Variants of a minibinder against a NIPSNAP protein

The target is a NIPSNAP protein from Alphaproteobacteria.

Target sequence: MKMITQMKMAAAAILVTAPMALPTAVSAQEFPLVAGEYSNVSGIYIKDGGAFKYATHLAGQWTKVQEFAKSQGWISDYKILINENPRDGEPTLYLMTTFASIPDAAESERRNKAYDAFMKSSAEQQITESGNRAEYRTVKSSILLREYTVR

Starting minibinder sequence: GDADMDRRARRLAERLVNYFKKKGYRLRGFRSRRVEALVVDPDKPFDNPVDGRQVELRLRKREDGYSYELDILFYLSPSGFVNADADLRRRRQ

A model of the two together, with the target as the first chain:
Amino acid sequence: MKMITQMKMAAAAILVTAPMALPTAVSAQEFPLVAGEYSNVSGIYIKDGGAFKYATHLAGQWTKVQEFAKSQGWISDYKILINENPRDGEPTLYLMTTFASIPDAAESERRNKAYDAFMKSSAEQQITESGNRAEYRTVKSSILLREYTVR
Amino acid sequence: GDADMDRRARRLAERLVNYFKKKGYRLRGFRSRRVEALVVDPDKPFDNPVDGRQVELRLRKREDGYSYELDILFYLSPSGFVNADADLRRRRQ
């Protein structure tokens, strides 16, 4: 939600330097928060006994993929965030990746081709590996956030 | 086009089903539909499909007194496979 305020002013509402526009001049207040980067935040629940396996995945292939994405300018940062005080039903940890813009379809296709070349694995292999990881972790949540800063 | 995307989705799904059948699973449900949404794969969160096809496979096996349900969701774009997610639930029979 950017700018909702619209005001119809009589021709004399603003008299500083410019003639009044007719019909209504739109009075726009600068929004006090400025949009920044996006973040994907995935909440992961680690099943009993899965902590070492998942940590090994995160320290290995997961990190290699994020470093590749960073080298391509697709993301600006990534973080592994441990939930130090989990409430009932909350994820064990969060995976956060930060990026400047959401790719359009053409850019998404280019990224996918570059990713496939980097991975050198088939779709079947990648999907079966995801299915096998389900034995020790559950993806509990996935949200897209956008940072806002004060002007 | 759309017909080509459907053929690719079915062929990939068939290979996945064959893989999991070797692990004792049987196919319980298959759904393929057009999707235009942001989907997050925690292993590939930077390249979500904005136009493509969502494919869902529901697989089940029974082993050693347990029932296992494996749900696999994957996404295809015109360039091919994009990302996937999977969930496995176990229940005593």

All structures and changes in binding described here are computed predictions, not measurements.

The first mutant carries A84L in the binder's fifth strand, where the alanine rests against target Ile127. It comes out far behind the starting design in the prediction. The mutant cannot be placed reliably on the target, so its contacts are unknown, but leucine may need more room than this spot offers.

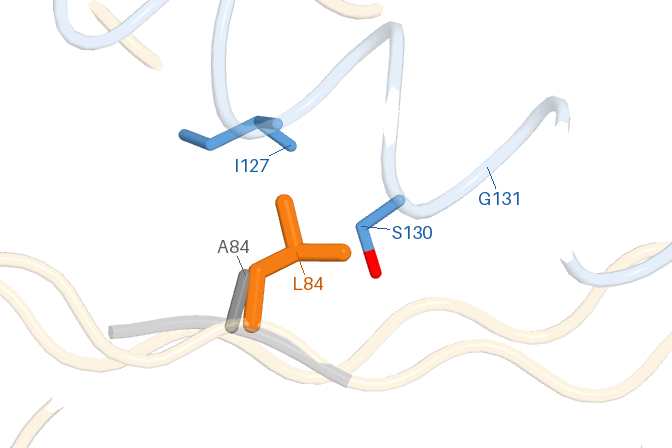
A84L overlaid on the earlier pose, with the old side chain gray, the new one orange, and target Ile127, Ser130 and Gly131 blue. These views use one predicted model apiece and draw its polar contacts as dashes; the text goes by what most predictions agree on, which may be fewer bonds.

L70I changes a leucine in the binder's fourth strand that only grazes target Gly131 and Ala134. The substitution is computed to be strongly unfavorable, and no dependable binding mode emerges. Such light contacts do not explain so large a loss; moving the branch closer to the backbone might disturb the binder's own packing.

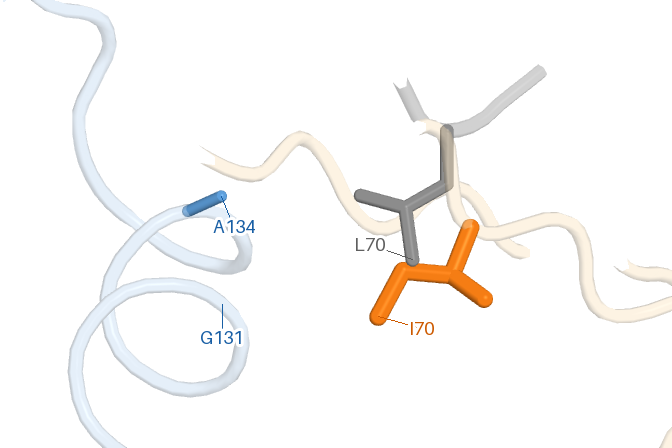
L70I, shown with target Gly131 and Ala134.

In the fifth strand, F81I replaces a phenylalanine that lies against target Ala123, Gln126 and Ile127 and has a backbone hydrogen bond with target Asn112. It is predicted to impair binding. The modelled complex is too uncertain to read, though a branched, purely hydrophobic side chain may be a poor match for these partly polar surroundings.

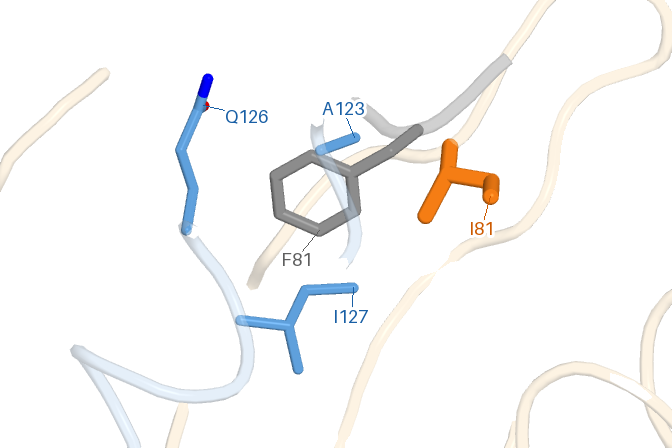
F81I beside target Ala123, Gln126 and Ile127.

S79Y alters a binder loop serine that hydrogen-bonds to target Glu109 and Asn112 and touches Lys113 on the same helix. This mutant is expected to be a much weaker binder than the starting design. It finds no convincing position on the target. Tyrosine keeps a hydroxyl but holds it at the end of a large ring, probably too far out for a loop that approaches the helix so closely.

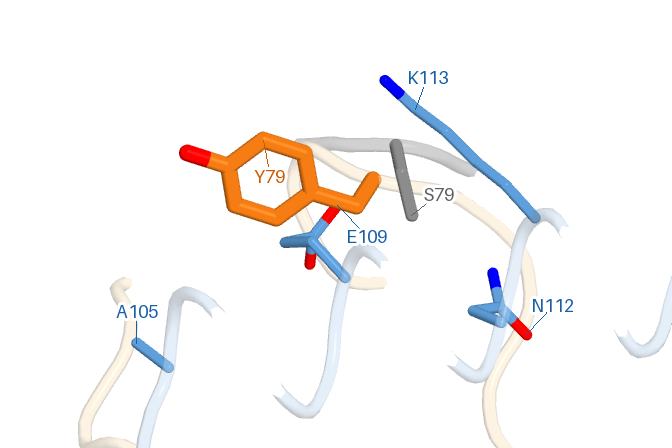
S79Y superimposed on the earlier pose, with target Ala105, Glu109, Asn112 and Lys113.

On the binder's first helix, R15N removes an arginine that lies along target Glu124 and forms a salt bridge with it. The mutant comes out behind in the prediction, and its placement is uncertain. Asparagine is shorter and neutral, so the lost charge pair may matter, at least in the setting of the starting design.

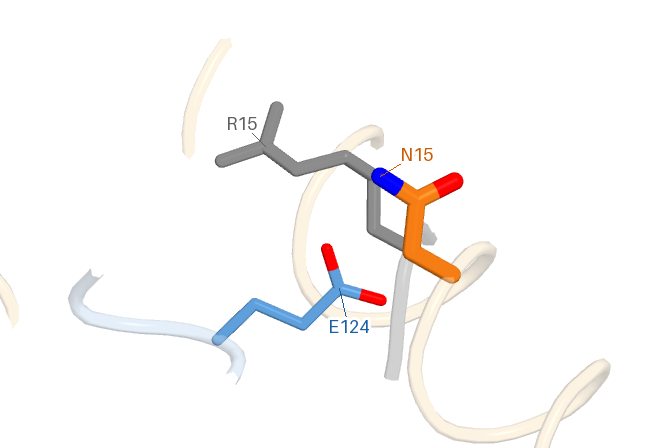
R15N and target Glu124.

L12F, on the same helix, replaces a leucine nestled against target Ala123, Glu124 and Ile127. It is predicted to impair binding severely, so the starting design is still the best so far. There is no trustworthy complex to inspect, but a rigid aromatic ring may not fit where leucine sits between the two helices.

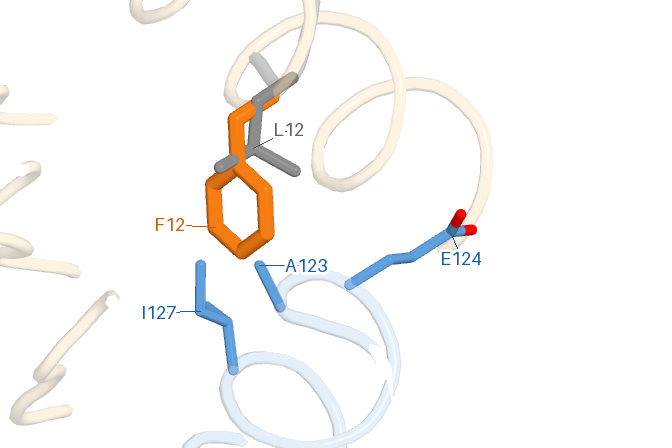
L12F laid onto the earlier pose, with target Ala123, Glu124 and Ile127.

D43T changes a binder loop aspartate that hydrogen-bonds to target His57 and makes a salt bridge with target Arg133. The substitution is computed to be highly unfavorable and leaves the binding mode unresolved. Threonine has no charge to offer the arginine, and its branching could also distort the loop.

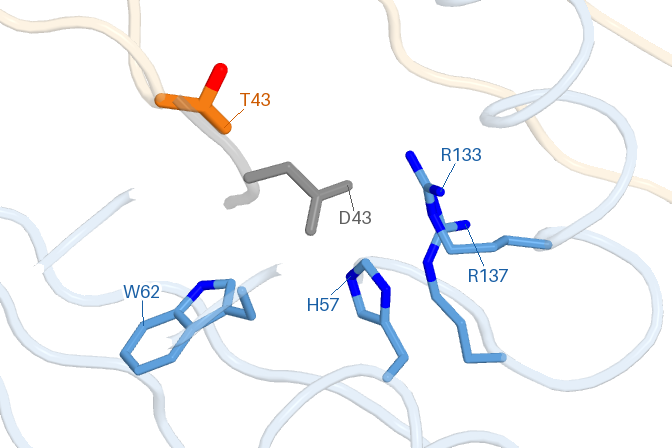
D43T overlaid on the earlier pose, among target His57, Trp62, Arg133 and Arg137.

F81S returns to the binder phenylalanine that contacts target Ala123, Gln126 and Ile127. This mutant comes out far ahead in the prediction and becomes the best design so far. The serine sits against target Asn112 and hydrogen-bonds to target Asp116, while binder Asn48 gains contact with target Ile102 and Pro103, including a hydrogen bond to the proline's backbone. Since isoleucine did not help, the likely advantage is a small polar side chain that lets this region settle against a polar stretch of the target helix.

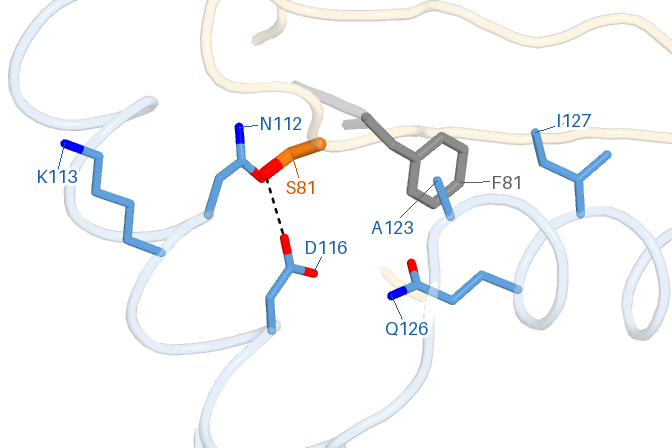
F81S with target Asn112, Lys113, Asp116, Ala123, Gln126 and Ile127.

With F81S carried forward, A86L enlarges a fifth-strand alanine that has a backbone hydrogen bond with target Arg137. The result is expected to be a much weaker binder. Leucine reaches target Ile127, Ser130 and Gly131, but the backbone bond disappears. The binder's helix also loses the contacts of Leu12 with target Ile127 and Phe20 with target Gly131, and the hydrogen bond from Tyr19 to target Asn132. The extra bulk seems to wedge apart surfaces that already fit.

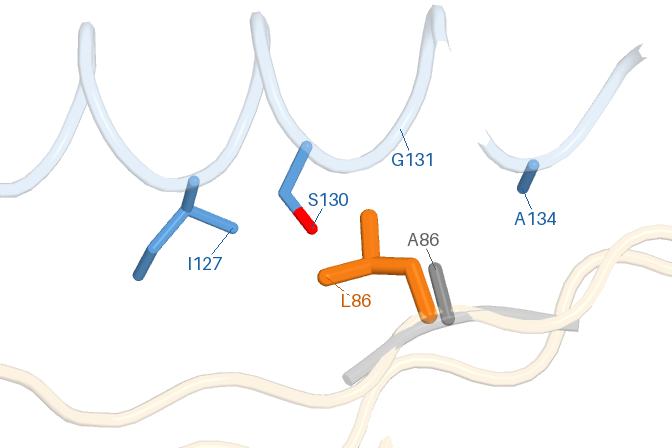
A86L near target Ile127, Ser130, Gly131 and Ala134.

S81M replaces the binder's new serine, which touches target Asn112 and hydrogen-bonds to target Asp116. It falls far behind the best design so far in the prediction. Methionine still meets Asn112 but loses the hydrogen bond, and an added contact between binder Ala86 and target Gly131 does not compensate. Taken with phenylalanine and isoleucine, this suggests that position 81 is poorly suited to large hydrophobic groups.

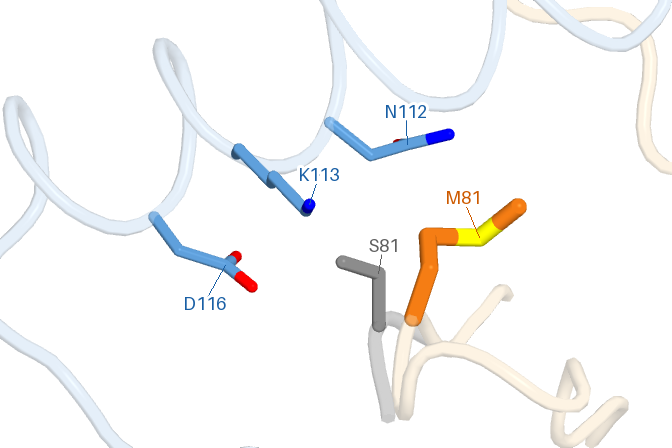
S81M with target Asn112, Lys113 and Asp116.

L16V shortens a leucine on the binder's first helix that leans on target Glu124 and Ile127. It is predicted to improve binding and joins F81S in the best design so far. Valine keeps the Ile127 contact and trades Glu124 for target Thr128, and binder Ser79 regains contact with target Lys113. Although valine is usually less comfortable in a helix, its compactness may let the two helices fit together better.

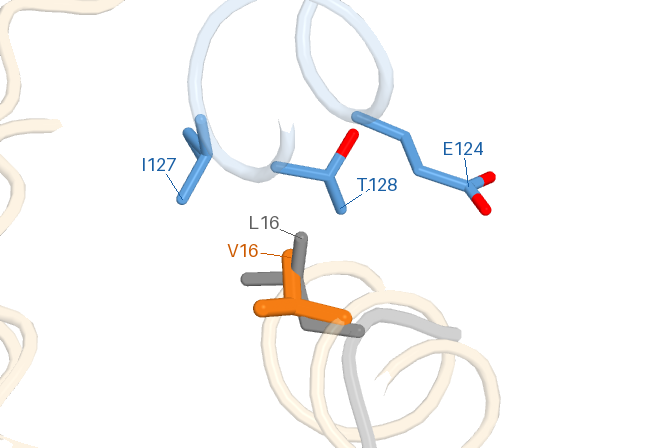
L16V facing target Glu124, Ile127 and Thr128.

In the binder's second strand, N48V replaces an asparagine that touches target Pro103, hydrogen-bonds to its backbone, and also has a backbone hydrogen bond with target Ser108. The substitution is computed to be very unfavorable, with no reliable arrangement of the two chains. A valine side chain cannot form hydrogen bonds, so losing the amide is a plausible cause.

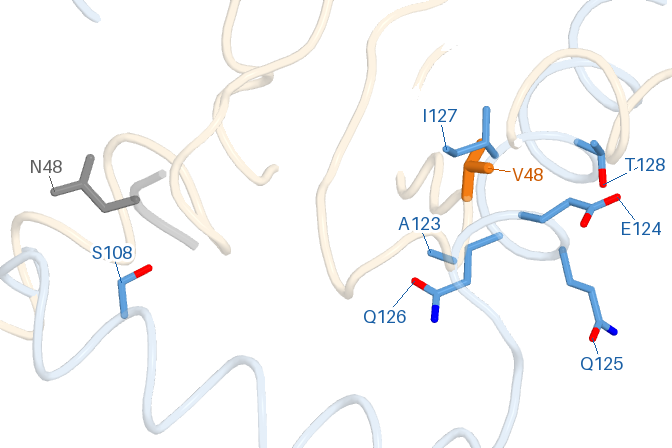
N48V superimposed on the earlier pose, with target Ser108 and Ala123 through Thr128.

S77N changes a fourth-strand serine that hydrogen-bonds to target Glu109. Predicted binding is about the same, and the substitution is not kept. Asparagine only brushes target Glu109 and Asn112. Meanwhile binder Ser81 switches its hydrogen bond from target Asp116 to Asn112, and binder Asp85 gains a salt bridge with target Arg137. These exchanges apparently balance, which suggests that Ser81 does not depend on one particular partner.

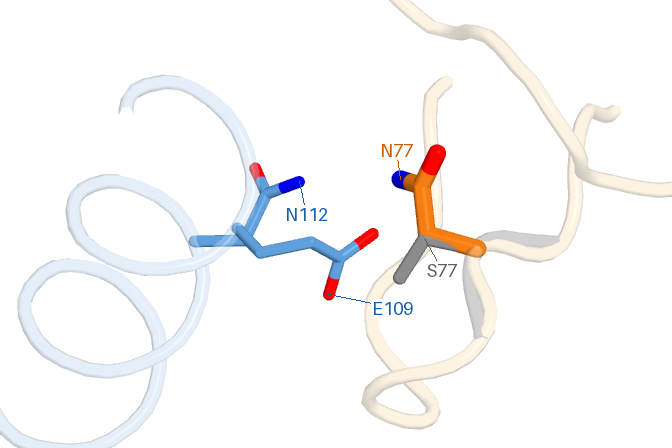
S77N beside target Glu109 and Asn112.

Y19Q removes a tyrosine on the binder's helix that lies over target Thr128 and Asn132 and hydrogen-bonds to the latter. The mutant comes out roughly level in the prediction, so tyrosine stays. Glutamine retains contact with Thr128 and hydrogen-bonds to target Glu124. That bond may offset the losses, which include the salt bridge between binder Lys23 and target Glu135.

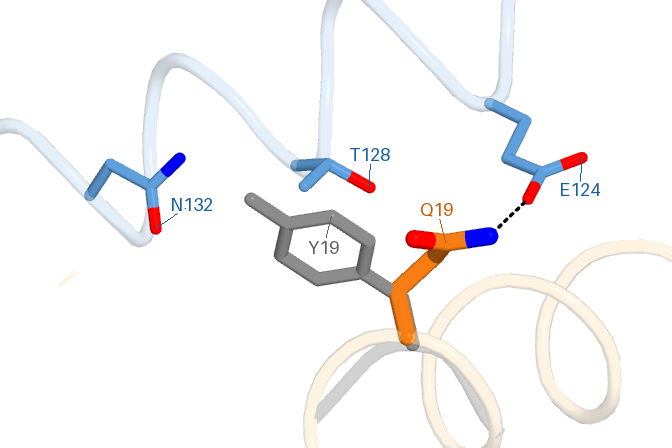
Y19Q with target Glu124, Thr128 and Asn132.

R15N is now made in the design carrying F81S and L16V, where the arginine still forms its salt bridge with target Glu124. This time it is computed to be about neutral, and it is not carried forward. Asparagine touches Glu124 without the charge pair, and binder Ser77 loses its hydrogen bond to target Glu109. The same substitution hurt the starting design, so a better fit elsewhere may have made the salt bridge dispensable.

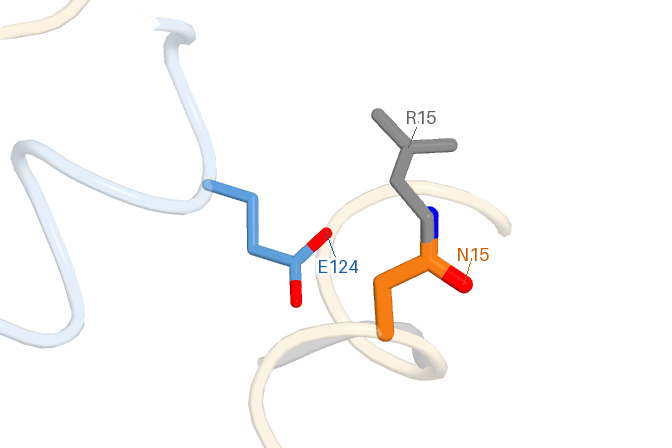
R15N next to target Glu124.

R33E reverses a charge in the binder's first strand, at a residue with no persistent contact with the target. Predicted binding is essentially unchanged, and arginine is retained. Glutamate finds no lasting partner either, as one would expect of a position outside the interface.

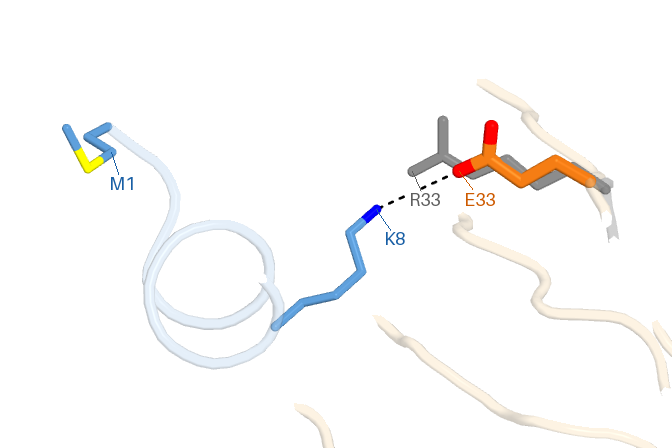
R33E, with target Met1 and Lys8 drawn.

D47P replaces a binder loop aspartate that hydrogen-bonds to target Ser108. The mutant is expected to be a stronger binder and becomes the best design so far. Proline tucks against target Phe99, Ile102 and Pro103, and the binder shifts on the target. Binder Leu38, Val40 and Pro42 gain contacts with target Ile102, Asn40 and Ser42, respectively. In exchange, binder Lys23 loses its salt bridge with target Glu135, binder Asp43 its hydrogen bond to target His57, and binder Pro45 its contact with target Asn40. The nonpolar ring probably suits this hydrophobic patch and may stiffen the loop, though those effects cannot be separated from the shift.

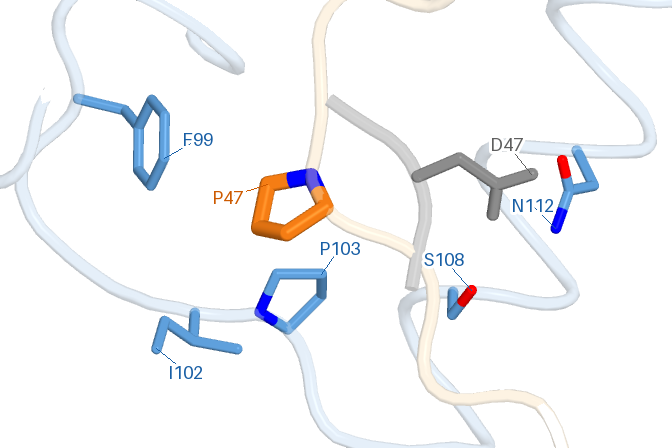
D47P with target Phe99, Ile102, Pro103, Ser108 and Asn112.

V82I adds a carbon to a fifth-strand valine that rests on target Ala123, Gln126 and Ile127. It is predicted neither to improve nor to impair binding appreciably, and valine stays. Isoleucine touches the same residues, so there seems to be room for the extra carbon but little to gain from it.

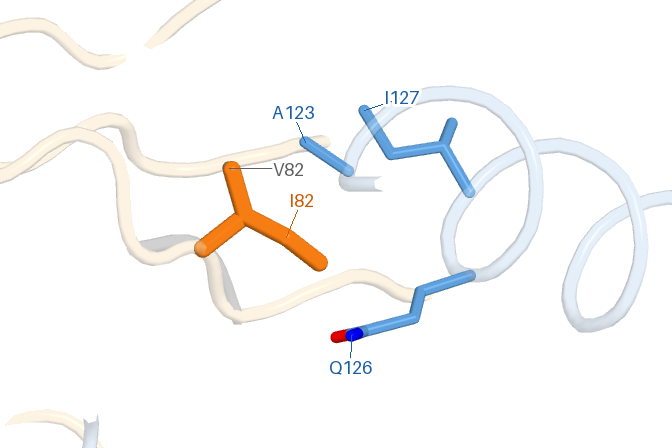
V82I against target Ala123, Gln126 and Ile127.

The best design overall combines L16V, D47P and F81S, and comes out far ahead of the starting design in the prediction, with a confidently modelled interface.

Final sequence: GDADMDRRARRLAERVVNYFKKKGYRLRGFRSRRVEALVVDPDKPFPNPVDGRQVELRLRKREDGYSYELDILFYLSPSGSVNADADLRRRRQ

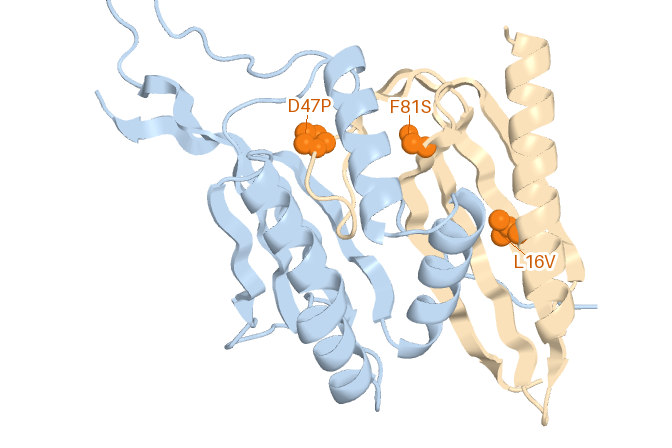
The whole final complex, with the target pale blue, the binder pale orange, and the side chains that differ from the start as orange spheres.

For this target, the predictions favor closely fitting nonpolar side chains along the helix around target Ile127. Binder Leu12, Val16, Val82 and Ala84 cover that surface, with Ala86 making a backbone hydrogen bond to target Arg137 nearby. Added bulk is best avoided at binder positions 12, 84 and 86, valine does better than leucine at 16, and position 82 accepts valine or isoleucine. Leucine is strongly preferred to isoleucine at 70, for reasons the contacts do not reveal. The separate hydrophobic patch of target Phe99, Ile102 and Pro103 is better served by proline than by aspartate at binder position 47.

Facing the polar helix surface from target Ser108 to Asp116, the predictions favor small hydrogen-bonding side chains: serine at binder positions 79 and 81 and asparagine at 48. Bulky or hydrophobic residues fare poorly there. Binder position 43 is best left as an aspartate paired with target Arg133. Once Ser81 and Val16 are in place, binder positions 15, 19, 33 and 77 each tolerate the polar substitution tried, without any clear gain in predicted binding.